Antibody substitutions against a DUF1653 domain-containing protein

An aspartate on a short loop between two largely hydrophobic strands marks the binding site on this target, a DUF1653 domain-containing protein from the Patescibacteria group. The binder is an antibody Fv. Every interface here is generated by a model, and every effect on binding is predicted from those structures rather than measured.

Target sequence: MKSLEIGAVYRHYKGTKVKVLFEAIQSETKEHLVIYMHLEDGIIWARPKHMFLENIILDGKEIERFEKIEQEILIKPR

Starting Fv: VH: QVQLVQSGAEVKKPGASVKVSCKASGYTFLLYAIHWVRQAPGQGLEWMGYIMALFDYTKYNEKFRGKATMTSDTSASTAYMELSSLRSDDTAVYYCARLGDTVPAFLYWGQGTTVTVSS VL: DIVMTQSPSTLSASVGDRVTITCKASQDVSDKLAWYQQKPGKAPKLLISDASTLQSGVPSRFSGSGSGTEFTLTISSLQPDDFATYFCQQSGSSPRTFGQGTKLEIK

Backbone model:
């Protein structure tokens, strides 16, 4: 099982970049969620952790839904 | 109800700077980006970038990097955009705008701030 | 940057007419296309997102279609309140870019 890296930048298979902010637990379902920000527009989204880390099938090939591409320091700019 | 209220019109000489404000209400300011969009007289719209007060994060359209500086004051629920080294072609209406909660388009707009740069 | 080209630049029409405004992207933007209406001295108003999703409170005579590189905004029966300038905007690639606008005038 792949590990989630808080603060890292991931690329969605459709090309969008996101920054992982937190991991949370959905209080009603107990499902683990990834909280992340789309870098293009700053919208914060939540997605089940297993879906964030899963592979998908695209054009007959198995690829990562979100591929880690670089680490960013999760320190507020001065 | 989401509202964005901008500062008033400005008239500046070339070489000066100007700081436009955008006061937000009706939502949690920290959690939503404020975008800036300009419209030159008789022209279309240009996206300039956004500031996300959470982590004080900014993203600029590269065309405006160095010209515009976006900041915010979370305690005042206010975003700012400063334009430096003004030239006549910086004359435009400047809007702040916010995307919808789940709508990837600008649902909420400020009333616009006219900046006029003339000698 | 993705160039968004609107046609026509100006459109003259009468109340009751069916009008169509076209927006062409220089590259594939999927369905990431919005339409805005702008009246003189006012901020743009969102009409349609994701190419065809009508924003709440927008009259049903407005509709959008298209994907990839070609998109249309249609007003099925033009009303007096519809005389304005219309802009498309793509969000499929950074930076977001707008069309140059289509001015819809009374004939």

Numbering is sequential along each chain, and VH and VL mark the antibody's residues. At the start, target Asp41 forms a salt bridge with VL Arg96 and a hydrogen bond, through its backbone, with VH His35. VH Tyr50 hydrogen bonds to the backbone of the same loop, while VH Lys59 and VL Ser94 meet target Glu40. VH Met52, Phe55, Tyr57 and Leu99 lie against the hydrophobic residues nearby. Each trial modifies the best design so far, called the parent.

Trial 1. VL p.Gln55Leu replaces a CDR-L2 glutamine that has no lasting contact with the target. Predicted binding is essentially unchanged, and the parent stays. Leucine also makes no steady contact, so its hydrophobic surface probably has nothing to act on.

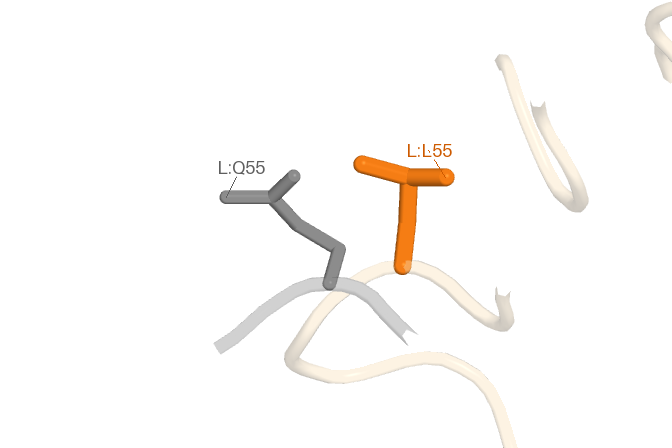
VL p.Gln55Leu, with the old side chain gray and the new one orange; target residues, blue in close-ups, are too distant to appear here. In every panel, a dashed line is a polar contact in that particular model; only those that persist from model to model count as bonds in the text.

Trial 2. VH p.Pro104Phe + p.Ala105Leu changes neighbouring CDR-H3 residues, neither of which steadily touches the target. The pair is predicted to strengthen binding and is carried forward. VH Phe104 rests against target Ile43 and Trp45, VH Leu105 stays clear of the target, and VL Ser94 gains packing against target Glu40. An aromatic ring covering a hydrophobic strand is a plausible cause, although this trial cannot separate the substitutions.

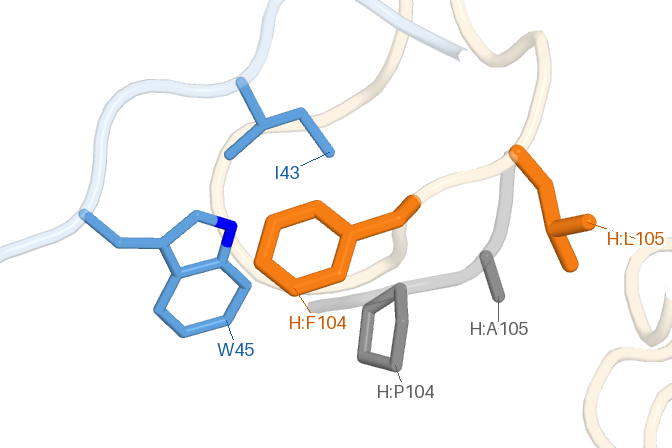
VH p.Pro104Phe + p.Ala105Leu, with target Ile43 and Trp45.

Trial 3. VL p.Gly92Ala adds a methyl group at a CDR-L3 position without a regular target partner. The change is predicted to be neutral and is not kept. Alanine finds no partner either, which likely explains the indifference.

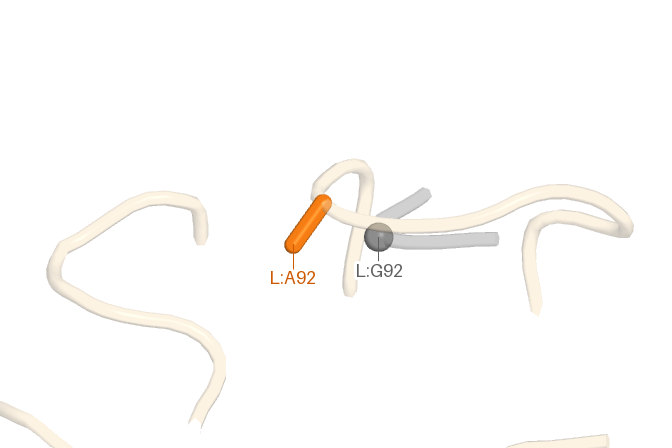
VL p.Gly92Ala, with no target residue near enough to draw.

Trial 4. VH p.Leu105Asp puts a charge in place of the new CDR-H3 leucine, which makes no stable target contact. Modelled binding stays about level, so leucine remains. The aspartate does not engage the target, and the salt bridge from VL Arg96 to target Asp41 disappears without evident cost. Tolerance of such different side chains suggests that VH Phe104 supplies the gain in trial 2.

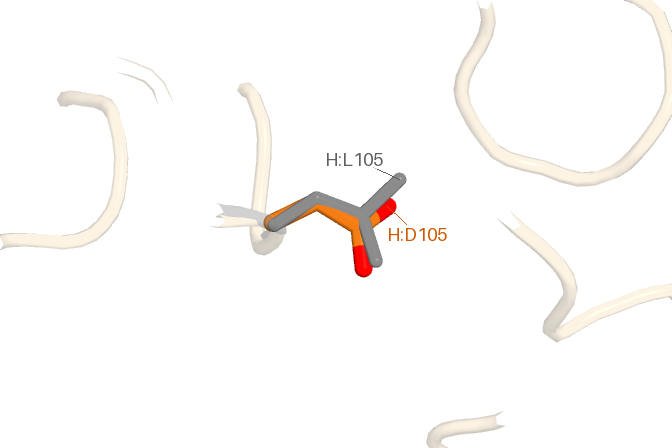
VH p.Leu105Asp, with no target residue in drawing range.

Trial 5. VH p.Leu31Val shortens a CDR-H1 residue that only grazes target Ile44. No appreciable change in binding is predicted, and the parent stands. Valine does settle against that isoleucine, but the added contact is apparently too peripheral to matter.

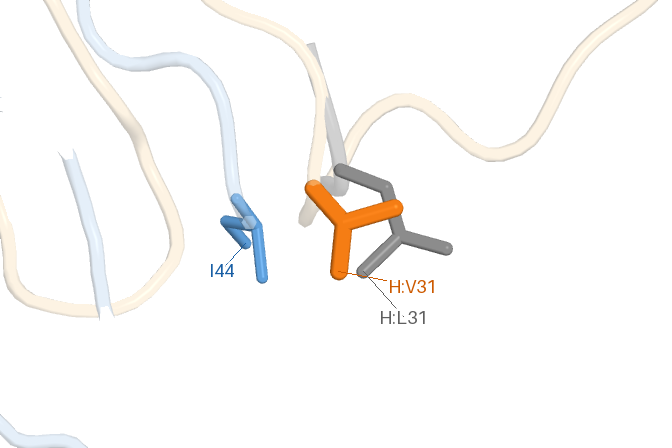
VH p.Leu31Val beside target Ile44.

Trial 6. VH p.Tyr57Arg + VL p.Ser94Tyr alters a CDR-H2 tyrosine lying on target Met37 and Leu39 and a CDR-L3 serine touching target Glu40. The combination is predicted to weaken binding greatly and is dropped. The variant cannot be placed reliably on the target, so its contacts are unknown. A charge on a hydrophobic patch or crowding by the larger VL side chain could be responsible.

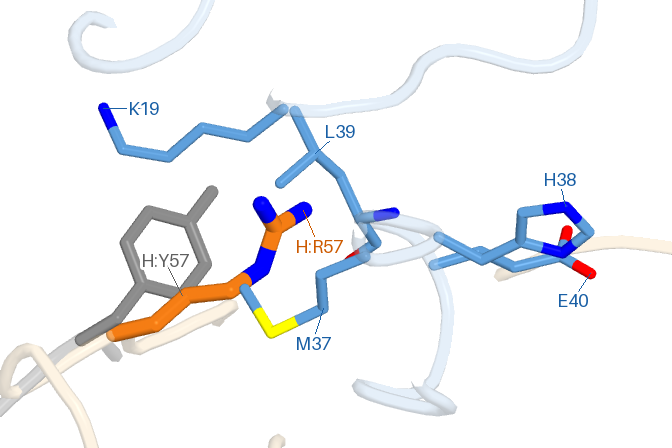
VH p.Tyr57Arg laid onto the parent's pose, with target Lys19, Met37, His38, Leu39 and Glu40.

Trial 7. VH p.Phe55Ala removes a CDR-H2 ring that leans on target Leu21. This is predicted to strengthen binding by a large margin, and the variant becomes the parent. VH Ala55 touches target Met37, and its backbone hydrogen bonds to target Lys19. VH Leu54 takes over the contact with target Leu21, while VH Tyr50 stops packing against target Glu40. The smaller side chain probably lets the loop sit closer to the strands: a residue can make a contact and still obstruct a better arrangement.

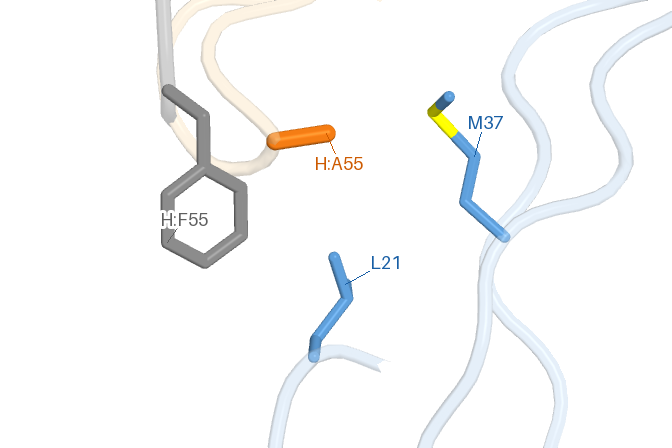
VH p.Phe55Ala, with target Leu21 and Met37.

Trial 8. VH p.Phe104Val trims the CDR-H3 residue that spans target Ile43 and Trp45. It is predicted to weaken binding, so phenylalanine stays. Valine keeps the isoleucine contact but loses the tryptophan. Hydrophobicity alone seems insufficient here, and the reach of the ring likely matters.

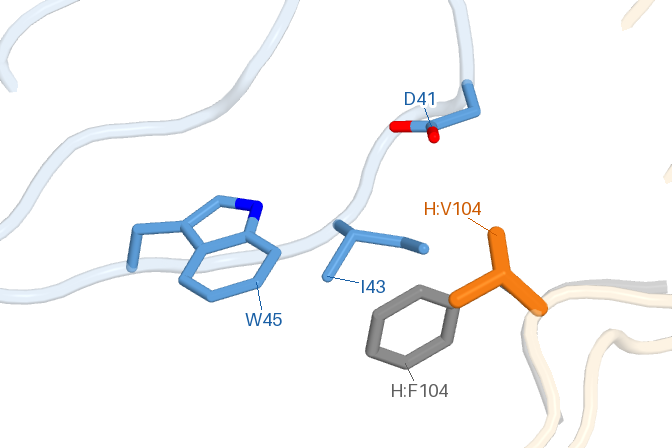
VH p.Phe104Val, with target Asp41, Ile43 and Trp45.

Trial 9. VH p.Leu99Phe enlarges a CDR-H3 residue in contact with target Asp41 and Ile43. Binding is predicted to remain much the same, and leucine is retained. Phenylalanine meets the same partners, while VH His35 loses its hydrogen bond and packing with target Asp41. Any benefit of the larger ring may be offset by that loss.

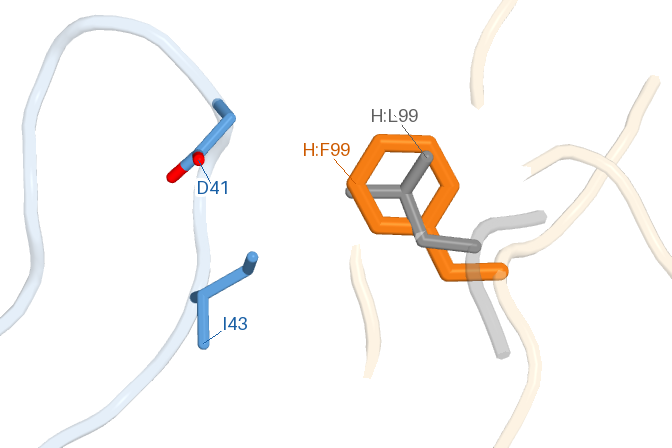
VH p.Leu99Phe, with target Asp41 and Ile43.

Trial 10. VH p.Leu31Phe places a ring where the CDR-H1 leucine brushes target Ile44. The predicted effect is negligible, leaving the parent in place. Phenylalanine makes similarly marginal contact. Together with the valine result, this suggests an edge position with little preference among these hydrophobic side chains.

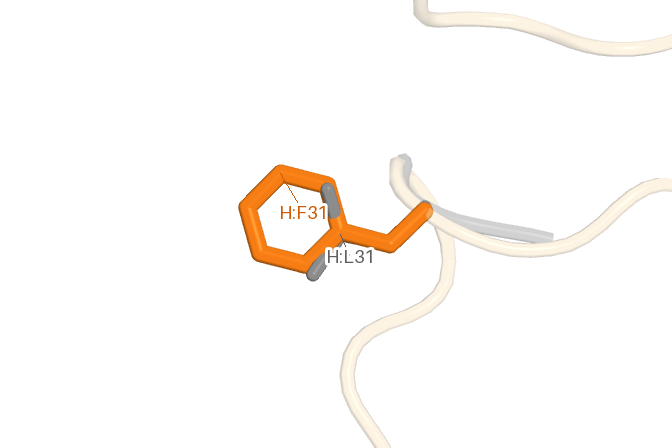
VH p.Leu31Phe, with no target residue close enough to show.

Trial 11. VH p.Tyr57Leu swaps the CDR-H2 ring over target Met37 and Leu39 for an aliphatic side chain. The substitution is predicted to weaken binding and is set aside. Leucine holds on to target Met37 alone, so the broad face of tyrosine probably covers this patch better.

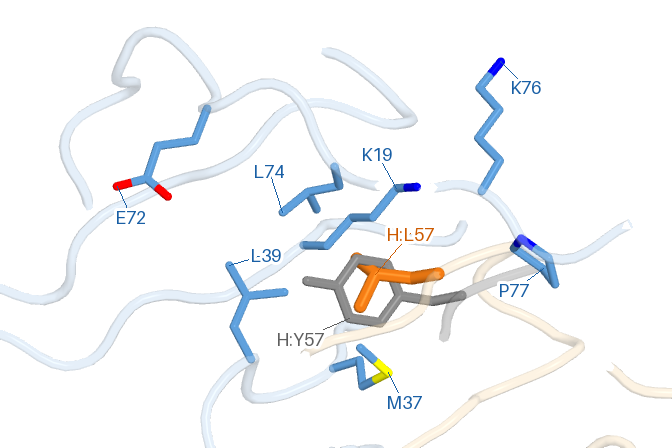
VH p.Tyr57Leu, with target residues including Lys19, Met37 and Leu39.

Trial 12. VH p.Met52Tyr + p.Phe104Tyr changes the CDR-H2 methionine on target Met37 and Ile44 and the CDR-H3 phenylalanine on target Ile43 and Trp45. Together they are predicted to weaken binding sharply, and neither is kept. VH Tyr52 adds target Gly42 to the methionine's contacts, but VH Tyr104 loses target Trp45. Although the backbone of VH Asp56 gains a hydrogen bond to target Lys19, VH His35 releases target Asp41 and VH Leu54 leaves target Leu21. Extra bulk may shift the whole interface, though neither substitution can be singled out.

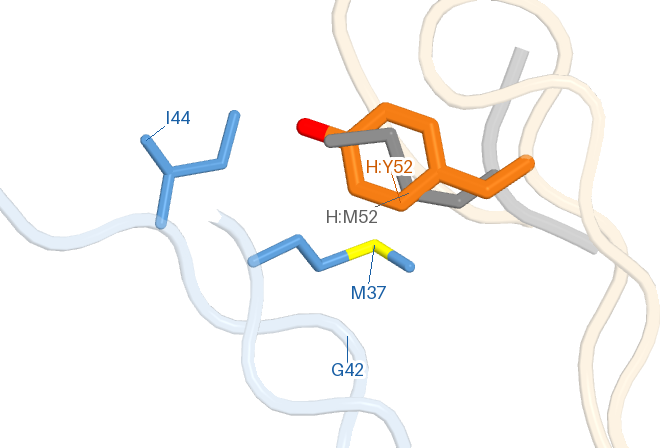
VH p.Met52Tyr, with target Met37, Gly42 and Ile44.

Trial 13. VH p.Tyr57Leu + p.Thr58Trp replaces the tyrosine on target Met37 and Leu39 and the adjacent CDR-H2 threonine, which just reaches target Pro77. A large weakening of binding is predicted, and the parent stays. VH Leu57 touches target Lys19, Met37 and Leu74, and VH Trp58 lies along target Ile75, Lys76 and Pro77. However, VH Leu54 loses target Leu21, and VH Ala55 loses its hydrogen bond. The penalty exceeds that of the leucine alone, suggesting that in this pairing tryptophan draws the loop out of its favorable seat.

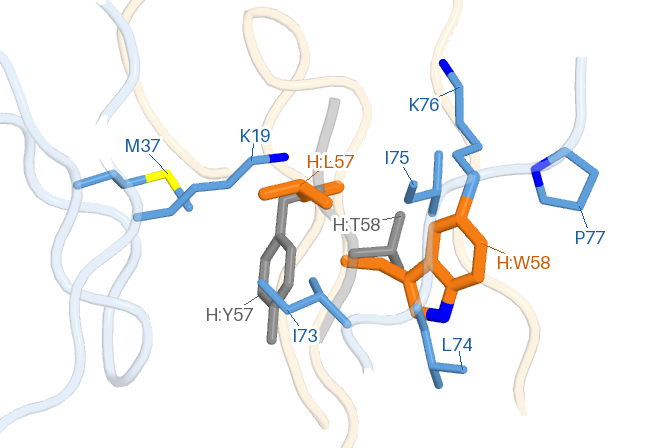
VH p.Tyr57Leu + p.Thr58Trp, with target Lys19, Met37 and Ile73 through Pro77.

Trial 14. VH p.Tyr57Thr + p.Thr58Val puts small branched residues at the same positions, where the parent covers target Met37 and Leu39 and skims target Pro77. This pair is predicted to weaken binding and is not adopted. VH Thr57 keeps target Met37 and hydrogen bonds to target Lys19, while VH Val58 has no steady contact. The new bond may not repay the lost cover of target Leu39.

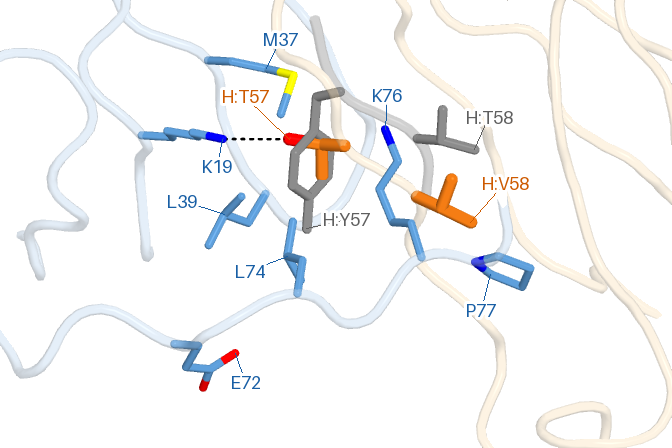
VH p.Tyr57Thr + p.Thr58Val, with target residues including Lys19, Met37, Leu39 and Pro77.

Trial 15. VH p.Tyr57Glu + p.Phe104Tyr changes the ring on target Met37 and Leu39 and the ring on target Ile43 and Trp45. The variant is predicted to weaken binding severely and is discarded. Both positions keep their partners, and VH Glu57 even adds a salt bridge to target Lys19, so the contacts do not explain the result. Burying a carboxylate or a hydroxyl against hydrophobic surface could be costly, but their shares are unresolved.

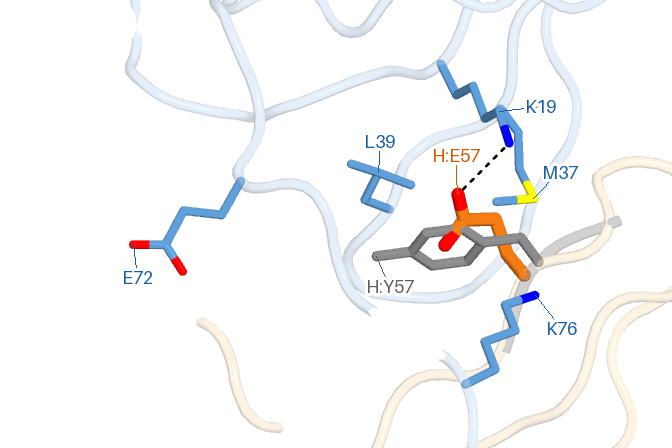
VH p.Tyr57Glu, with target Lys19, Met37, Leu39, Glu72 and Lys76.

Trial 16. VH p.Thr58Val exchanges a hydroxyl for a methyl on the CDR-H2 residue that lightly touches target Pro77. Predicted binding is about the same, and threonine stays. Valine sits against the proline with no evident benefit. Its neutrality here points to the loss of VH Tyr57 as the likely cause of the outcome in trial 14.

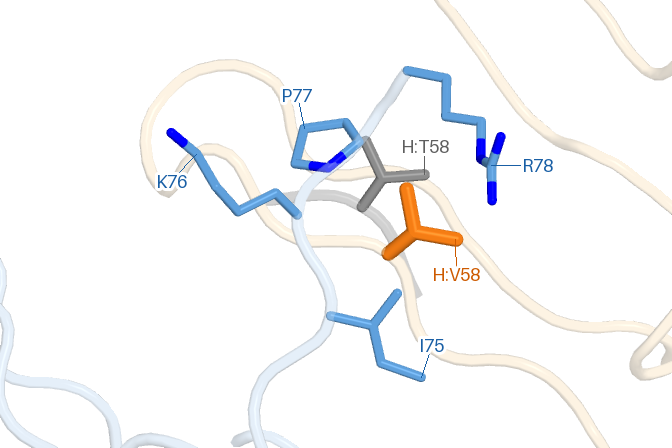
VH p.Thr58Val, with target Ile75, Lys76, Pro77 and Arg78.

The best design overall comes from trial 7 and carries VH p.Phe55Ala + p.Pro104Phe + p.Ala105Leu. It is predicted to bind far more strongly than the starting Fv, with moderate confidence in the modelled interface.

Final Fv: VH: QVQLVQSGAEVKKPGASVKVSCKASGYTFLLYAIHWVRQAPGQGLEWMGYIMALADYTKYNEKFRGKATMTSDTSASTAYMELSSLRSDDTAVYYCARLGDTVFLFLYWGQGTTVTVSS VL: DIVMTQSPSTLSASVGDRVTITCKASQDVSDKLAWYQQKPGKAPKLLISDASTLQSGVPSRFSGSGSGTEFTLTISSLQPDDFATYFCQQSGSSPRTFGQGTKLEIK

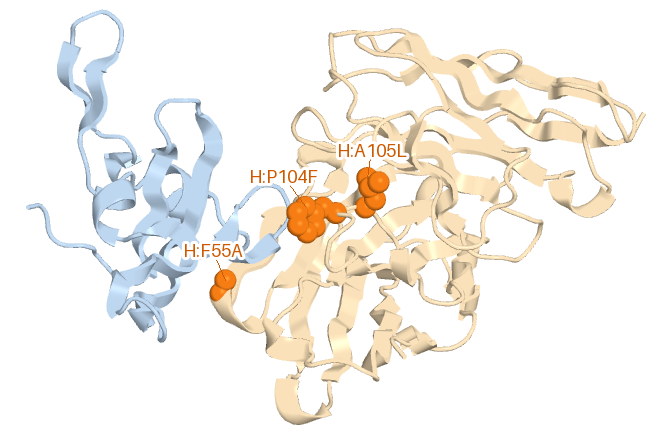
The whole final complex, with the target pale blue, the binder pale orange and side chains that differ from the start as orange spheres.

The predictions favor a binder that holds the target's acidic loop and covers the hydrophobic strands beside it. In the final model, VH His35 and Tyr50 hydrogen bond to the loop's backbone, VL Arg96 pairs with target Glu40 and Asp41, and VH Met52 and Leu99 pack alongside, though the need for each is not established. The clearest preferences are for phenylalanine at VH 104 to reach target Ile43 and Trp45, tyrosine at VH 57 to cover target Met37 and Leu39, and a small residue, alanine, at VH 55, whose backbone can then meet target Lys19.

The predictions argue against smaller side chains at VH 57 or 104. They also disfavor charge at VH 57, tyrosine at VH 52 or 104 and tryptophan at VH 58, although these appear only in combinations. The substitutions tried singly at VH 31, 58, 99 and 105 and at VL 55 and 92 offer no predicted gain. On this surface, well-seated loops appear to count for more than additional contacts.